User: The target is a WXG100 family type VII secretion target from Streptosporangiaceae.

Target sequence: MPDQLSEWQADMRVIAEAADGIERTLQAVDATCDSSIWAGPAGDRFRDEWAQQRAAIRAALNDVRAQTQEITARVKREEEQRPMGNPSGPRASAY

Starting binder: MKEMTAEELKKLIKKMKEVEKEHKKGRKEERKRFEKALVYFKEKDPEGGKYIEKFFKIFNVIEEVLVKIFKMPLKEIEKELKEVKKK

Predicted complex (target, then binder):
């Protein structure tokens, strides 16, 4: 049977892949709207706005990555502290 | 500097729409996987489920920003294209 840590790590990979997918979108927008491709003042205004939004999005993605690492560490500690045979559910932690 | 031609502006519109399409395709696939993970963790680890809900909300806010980002340049590029064609 796969253990809870292994399943948690697999699900955290899903979250990381979603964040990586968004990062690829950011890079694609950068490449498409580069000044060598979209010249002129409208392009310059977009690139200024995009730089601000891109930075905010990256900060949020970094926060997600940091929190997934934190949660994974918590789950790993709980698995290492669990006596054999105890459920990993709220009963073990609540009491 | 050389002004944008109609062909360059049409190509730019096509490229931006392709980026948006690929983003939405990836987001649809990732959302399905997210929702499965959320169901699992609400049952197995309710505290973990709360974190996953927070991540879901963060990704939704990012999506709202990206939707605006895809619309803004297309509007400006289409405006430029109309002006070039009128010339």
């Amino acid at each position: 049977m796969p253990d809870q840590l292994s399943e948690w790590q697999a699900d955290m990979r899903v979250i990381a892949e979603a964040a990586d997918g968004i990062e690829r979108t950011l890079q694609a927008v950068d490449a498409t709207c580069d000044s060598s491709i979209w010249a002129g003042p409208a392009g310059d205004r977009f690139r200024d706005e995009w730089a601000q939004q891109r930075a905010a999005i990256r900060a949020a993605l970094n926060d997600v990555r940091a929190q997934t690492q934190e949660i994974t560490a918590r789950v790993k500690r709980e698995e290492e502290q669990r006596p054999m045979g105890n459920p990993s559910g709220p009963r073990a932690s609540a009491y | 500097m050389k002004e944008m031609t109609a062909e360059e502006l049409k190509k730019l519109i096509k490229k931006m729409k392709e980026v948006e399409k690929e983003h939405k395709k990836g987001r649809k696939e990732e959302r399905k996987r997210f929702e499965k993970a959320l169901v699992y963790f609400k049952e197995k680890d309710p505290e973990g489920g709360k974190y996953i809900e927070k991540f879901f909300k963060i990704f939704n806010v990012i999506e709202e920003v990206l939707v605006k980002i895809f619309k803004m340049p297309l509007k400006e590029i289409e405006k430029e294209l109309k002006e070039v064609k009128k010339k």

Reply: All structures and binding outcomes here are computed predictions, not experimental measurements.

User: Is the binder variant Glu30Lys/Ile62Met/Ile77Val expected to keep, gain or lose binding?

Reply: It is expected to lose binding. In helix 1, Lys30 gives up glutamate's contact with target Ala18, and the binder's Arg33 loses its salt bridge to target Glu17. In helix 2, Met62 keeps target Ile22, Ile57 and Leu61 and adds Ala60, while Val77 still meets target Trp38. No single substitution can be blamed, and the starting binder remains the working design.

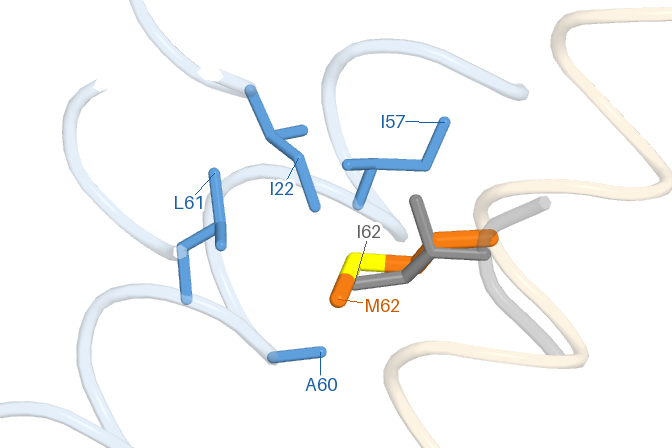
Ile62Met beside target Ile22, Ile57, Ala60 and Leu61, with the old side chain gray, the new one orange and target residues blue. Each close-up shows one of several predicted models, with close polar atoms joined by dashes; some don't hold up in repeat predictions, and the text doesn't count them.

User: Categorise Lys15Phe/His23Leu/Arg33Leu: affinity-enhancing, affinity-reducing or affinity-neutral.

Reply: Strongly affinity-reducing, by prediction. Phe15 rests against target Thr32, which lysine only grazed, but leucine cannot replace His23's hydrogen bond to target Thr25 or Arg33's salt bridge to target Glu17. Stripping these polar links from helix 1 together may explain the drop.

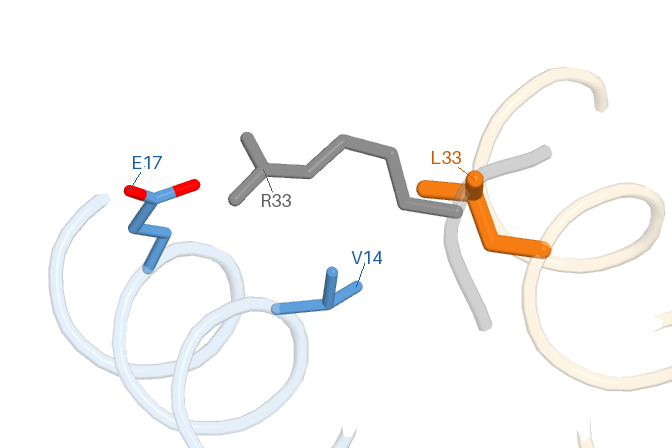
Arg33Leu with target Val14 and Glu17.

User: Is Asn60Lys neutral as far as binding goes?

Reply: Yes, it is predicted to be neutral. Neither side chain at this helix 2 position makes lasting contact with the target, so Asn60 stays.

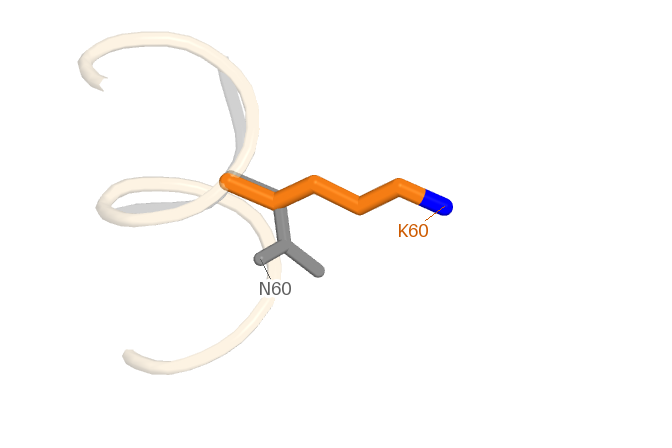
Asn60Lys, with no target residue near enough to draw.

User: Does Phe41Trp bind less well than the working design?

Reply: No, it is predicted to bind better. Late in helix 1, phenylalanine lay against target Trp8 and Asp11. Tryptophan keeps Trp8, extends to target Gln4 and Glu7, and hydrogen-bonds to Asp11. A broader ring with an NH donor probably suits this mixed aromatic and acidic patch. Trp41 joins the working design.

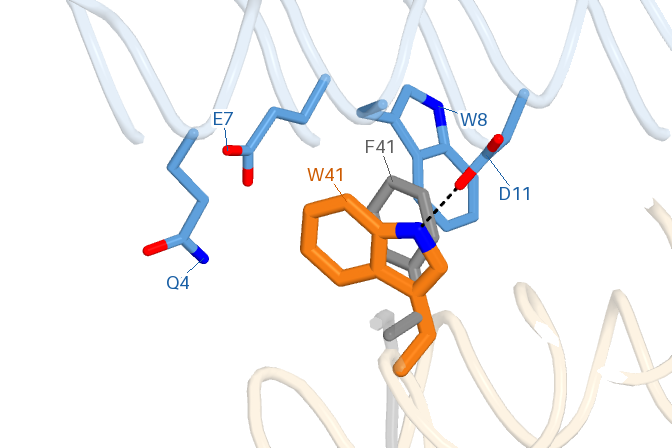
Phe41Trp with target Gln4, Glu7, Trp8 and Asp11.

User: Should Lys2Gly keep, gain or lose binding?

Reply: It is likely to keep it. Both residues in this N-terminal loop merely brush target Ala39. The binder's Met4 slips away from target Ile37 and Ala39 at no evident cost. Lys2 stays.

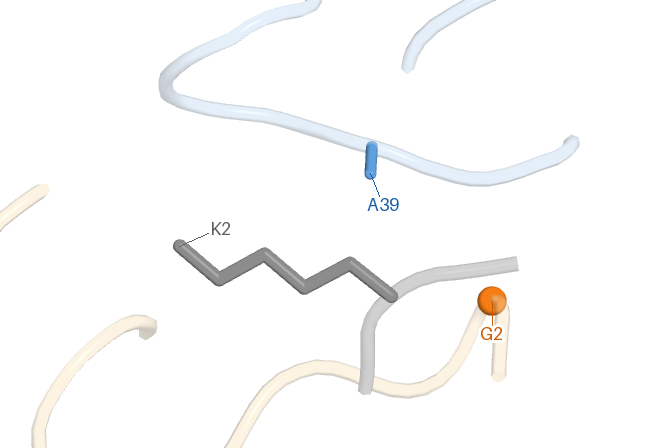
Lys2Gly near target Ala39.

User: How would you categorise Val19Ser for affinity?

Reply: Affinity-neutral in the model. Serine loosens valine's contact from helix 1 to target Ala28. The binder's His23 also loses its hydrogen bond to target Thr25 but settles against target Arg24 and Ala28, so that bond alone seems dispensable. Val19 is retained.

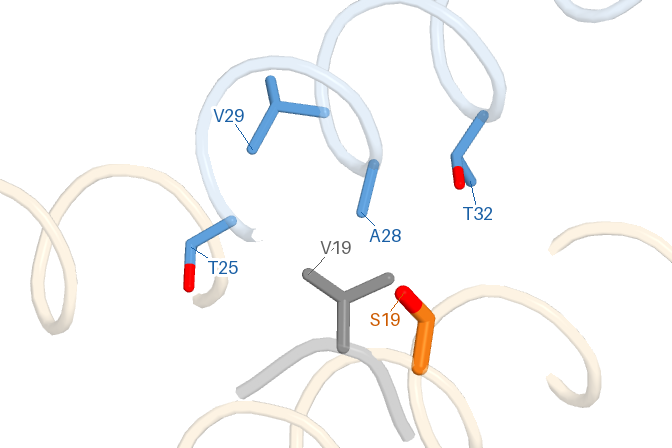
Val19Ser with target Thr25, Ala28, Val29 and Thr32.

User: Is Leu66Asn a neutral change?

Reply: No, it is predicted to be detrimental. From helix 2, leucine nestles against target Trp50 and Ile57, whereas asparagine only skims target Ile22 and Ile57. A polar amide probably fills this hydrophobic site poorly and is costly to pull out of water. Leu66 stays.

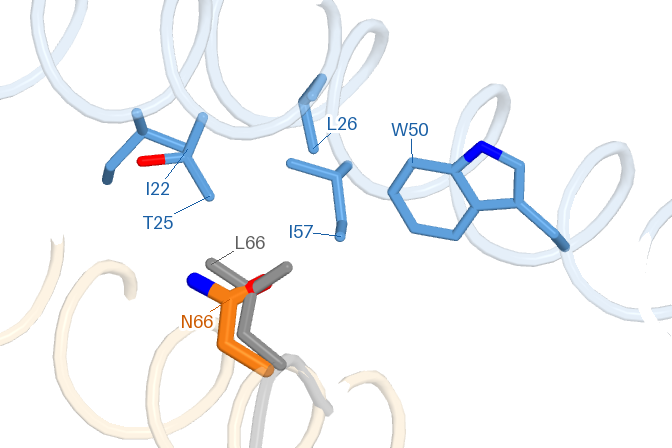
Leu66Asn among target Ile22, Thr25, Leu26, Trp50 and Ile57.

User: Does Glu30Leu weaken binding relative to the working design?

Reply: No, it is expected to bind just as well. Leucine keeps target Ala18 and adds target Glu17, yet the extra hydrophobic surface brings no clear benefit. Glu30 remains.

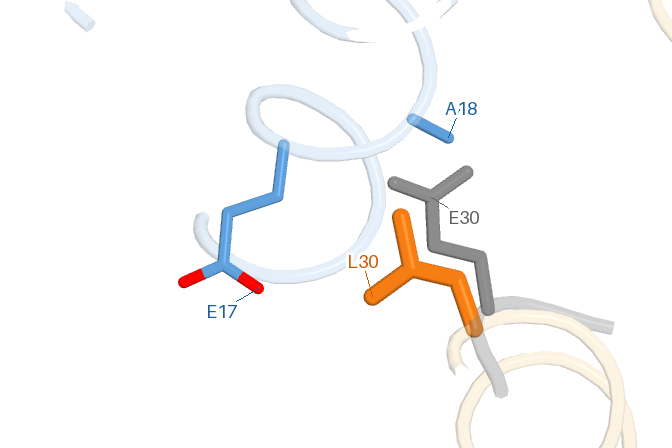
Glu30Leu with target Glu17 and Ala18.

User: Is Leu12Arg/Tyr51Ile/Leu66Phe expected to keep, gain or lose binding?

Reply: It is expected to lose a great deal. In helix 1, Arg12 abandons leucine's partners, target Thr32 and Trp38, for Ile37. In helix 2, Ile51 keeps target Gln67 and Ile71, while Phe66 holds target Trp50 but trades Ile57 for Thr25 and Val29. Charge at a hydrophobic site and extra bulk at position 66 are both plausible causes. None is adopted.

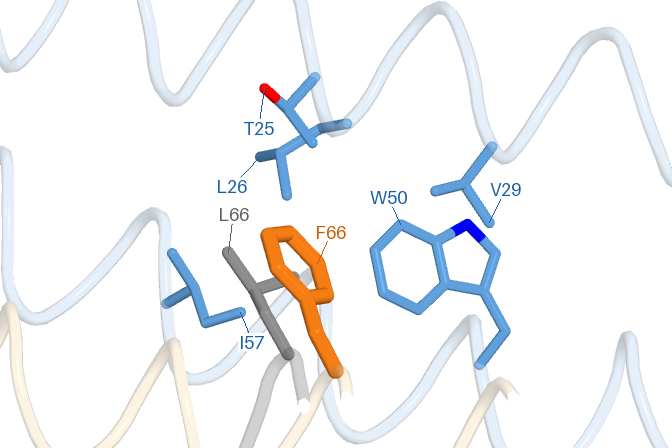
Leu66Phe among target Thr25, Leu26, Val29, Trp50 and Ile57.

User: Categorise Glu30Ser/Ile77Val/Lys82Ala by its effect on affinity.

Reply: Predicted affinity-neutral. Ser30 and Val77 retain only faint contact with target Ala18 and Trp38, respectively, and position 82 has no steady partner before or after. Trimming these side chains seems tolerated, but the working design is unchanged.

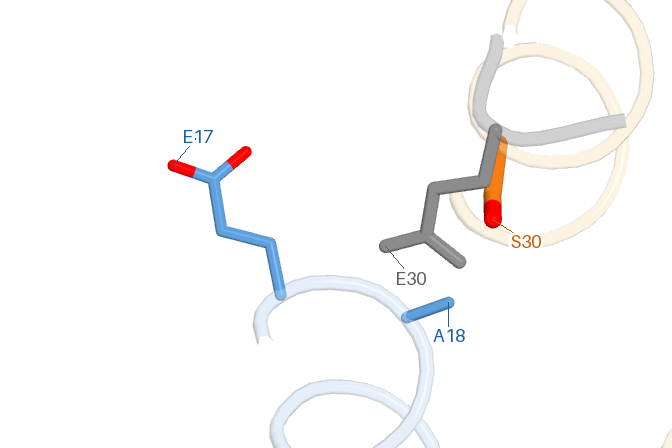
Glu30Ser near target Glu17 and Ala18.

User: Is Lys44Tyr neutral for binding?

Reply: Yes, neutral as modelled. At the end of helix 1, lysine grazes target Gln4, and tyrosine just grazes Gln4 and Gly89. The ring apparently finds little to rest on, so Lys44 stays.

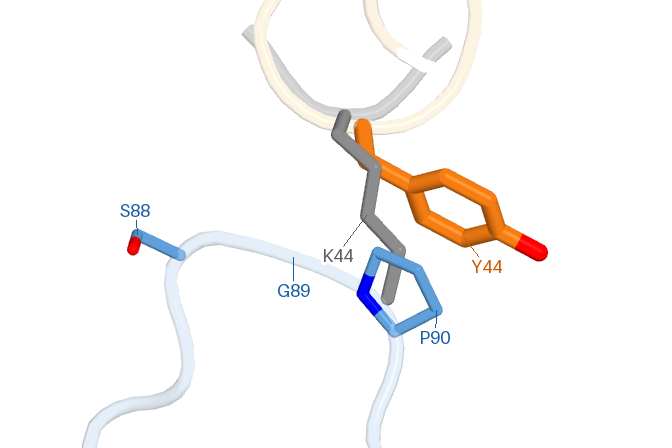
Lys44Tyr near target Ser88, Gly89 and Pro90.

User: Does Trp41Lys/Glu47Tyr/Gly48Trp bind less well than the working design?

Reply: Yes, less well by prediction. Lys41 forms salt bridges with target Glu7 and Asp11 but gives up the ring's contacts with Gln4 and Trp8. Early in helix 2, Tyr47 moves from target Arg74 to Ala92 and Ser93, and Trp48 reaches target Trp8 and Ile71, where glycine made little contact. The salt bridges may not repay the lost ring, though the other substitutions could also contribute. The variant is dropped.

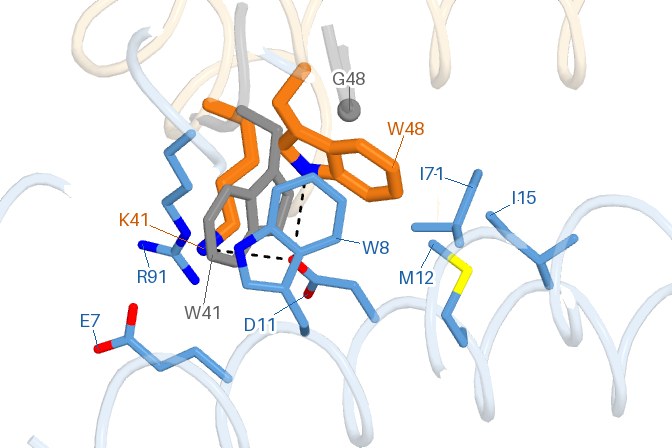
Trp41Lys and Gly48Trp with target residues including Glu7, Trp8, Asp11 and Ile71.

User: Should Glu30Arg keep, gain or lose binding?

Reply: It is likely to keep it, and Glu30 stays. Arginine touches target Ala18 as glutamate does. Since reversing the charge is tolerated, positive charge alone is a poor explanation for the earlier loss in the variant containing Lys30.

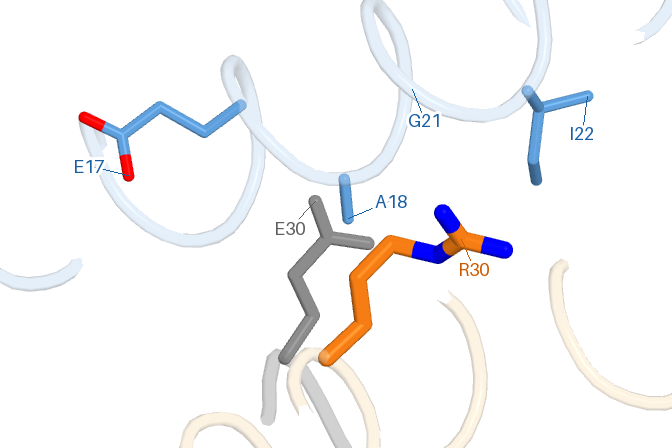
Glu30Arg with target Glu17, Ala18, Gly21 and Ile22.

User: Which affinity category fits Lys54Arg?

Reply: Affinity-neutral, as computed. Both side chains hydrogen-bond from helix 2 to target Gln67, although arginine loses lysine's additional packing there. Either donor seems adequate, and Lys54 stays.

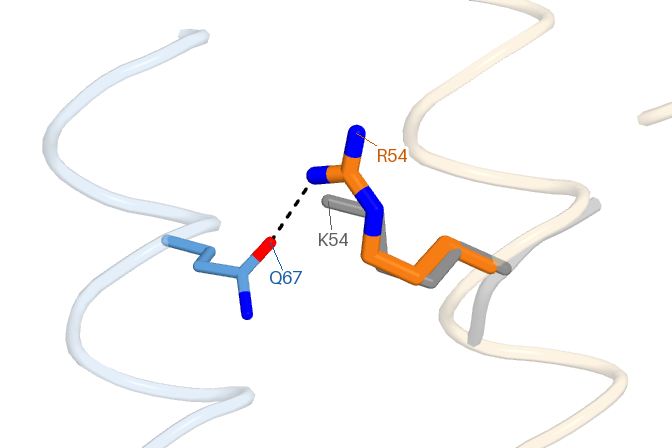
Lys54Arg with target Gln67.

User: Is Lys15Tyr/Phe34Leu/Glu76Ser a neutral change?

Reply: Yes, it is predicted neutral. Tyr15 loosens contact with target Thr32, and Leu34 keeps target Ile15 while exchanging Ala18 for Val14. In helix 2, Ser76 loses glutamate's salt bridge to target Arg45 and most contact with Trp38. The contacts do not explain why this costs so little. The working design stands.

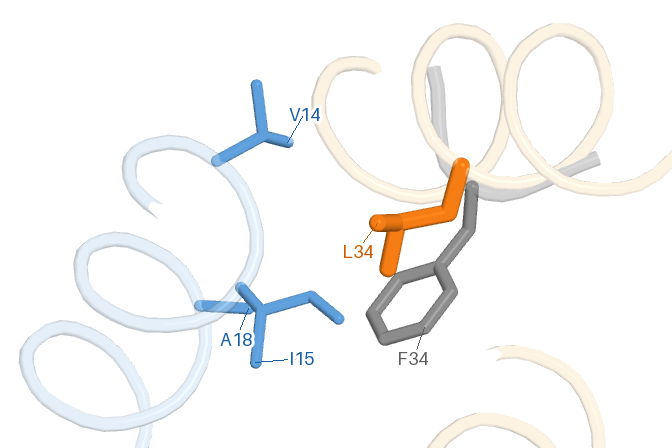
Phe34Leu with target Val14, Ile15 and Ala18.

User: Does Met16Phe/Phe55Trp/Pro73Ala bind less well than the working design?

Reply: No, it is predicted to bind better. In helix 1, methionine touched target Thr32, while Phe16 also reaches Cys33, Trp38 and Phe46. In helix 2, Trp55 keeps phenylalanine's partners, target Ile15, Val64 and Gln67, adds Trp8, Met12, Thr68 and Ile71, and hydrogen-bonds to Gln67. Ala73 keeps target Phe46 but releases Trp38. The larger rings probably fill hydrophobic space more fully, and removing proline may steady the helix, but their shares cannot be separated. All three are carried forward.

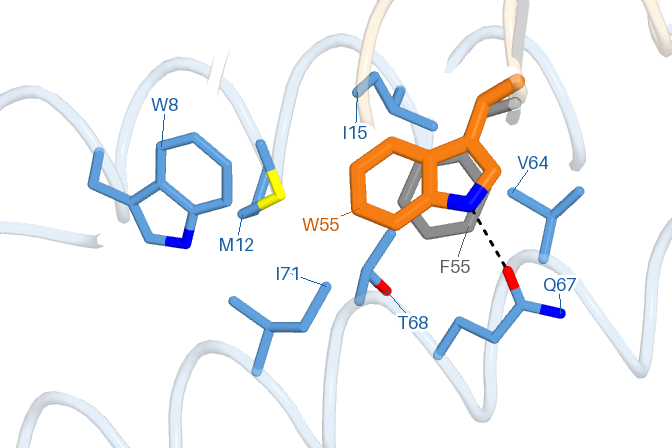
Phe55Trp among target Trp8, Met12, Ile15, Val64, Gln67, Thr68 and Ile71.

User: Which design is best overall?

Reply: The one carrying Met16Phe/Phe41Trp/Phe55Trp/Pro73Ala. It is predicted to bind far better than the starting binder, with a confidently modelled interface.

Final binder: MKEMTAEELKKLIKKFKEVEKEHKKGRKEERKRFEKALVYWKEKDPEGGKYIEKWFKIFNVIEEVLVKIFKMALKEIEKELKEVKKK

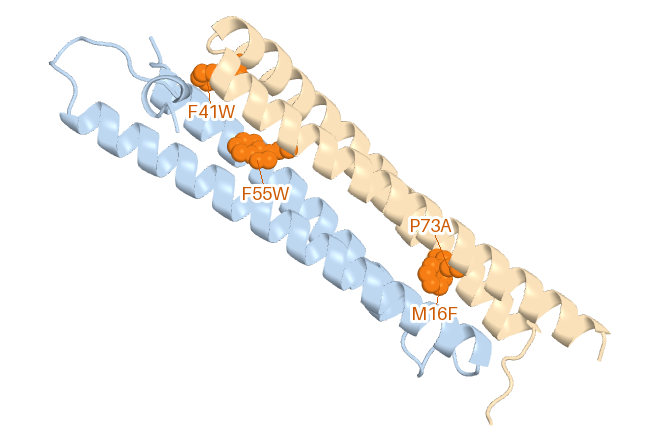
The final complex, with the target pale blue, the binder pale orange and side chains that differ from the start as orange spheres.

User: What does this target want from a binder?

Reply: The predictions favor a long hydrophobic face with aromatic anchors toward both ends. At one end, binder Trp41 and Trp55 both meet target Trp8 and hydrogen-bond to target Asp11 and Gln67, respectively. At the other, binder Phe16 meets target Trp38 and Phe46, with binder Leu12 also on Trp38. Of these rings, only Trp41 shows its benefit in isolation.

Between them, binder Phe59, Ile62, Leu66 and Ile69 cover a strip that includes target Ile22, Trp50, Ile57 and Leu61. Position 66 appears to need a medium-sized hydrophobic side chain, and the predictions argue against a polar amide there. With less certainty, because the substitutions come in groups, they also discourage arginine at 12, lysine at 41, phenylalanine at 66, and replacing both His23 and Arg33 with leucine. Binder positions 2, 19, 30, 44, 54 and 60 tolerate the single substitutions tried but show no predicted gain.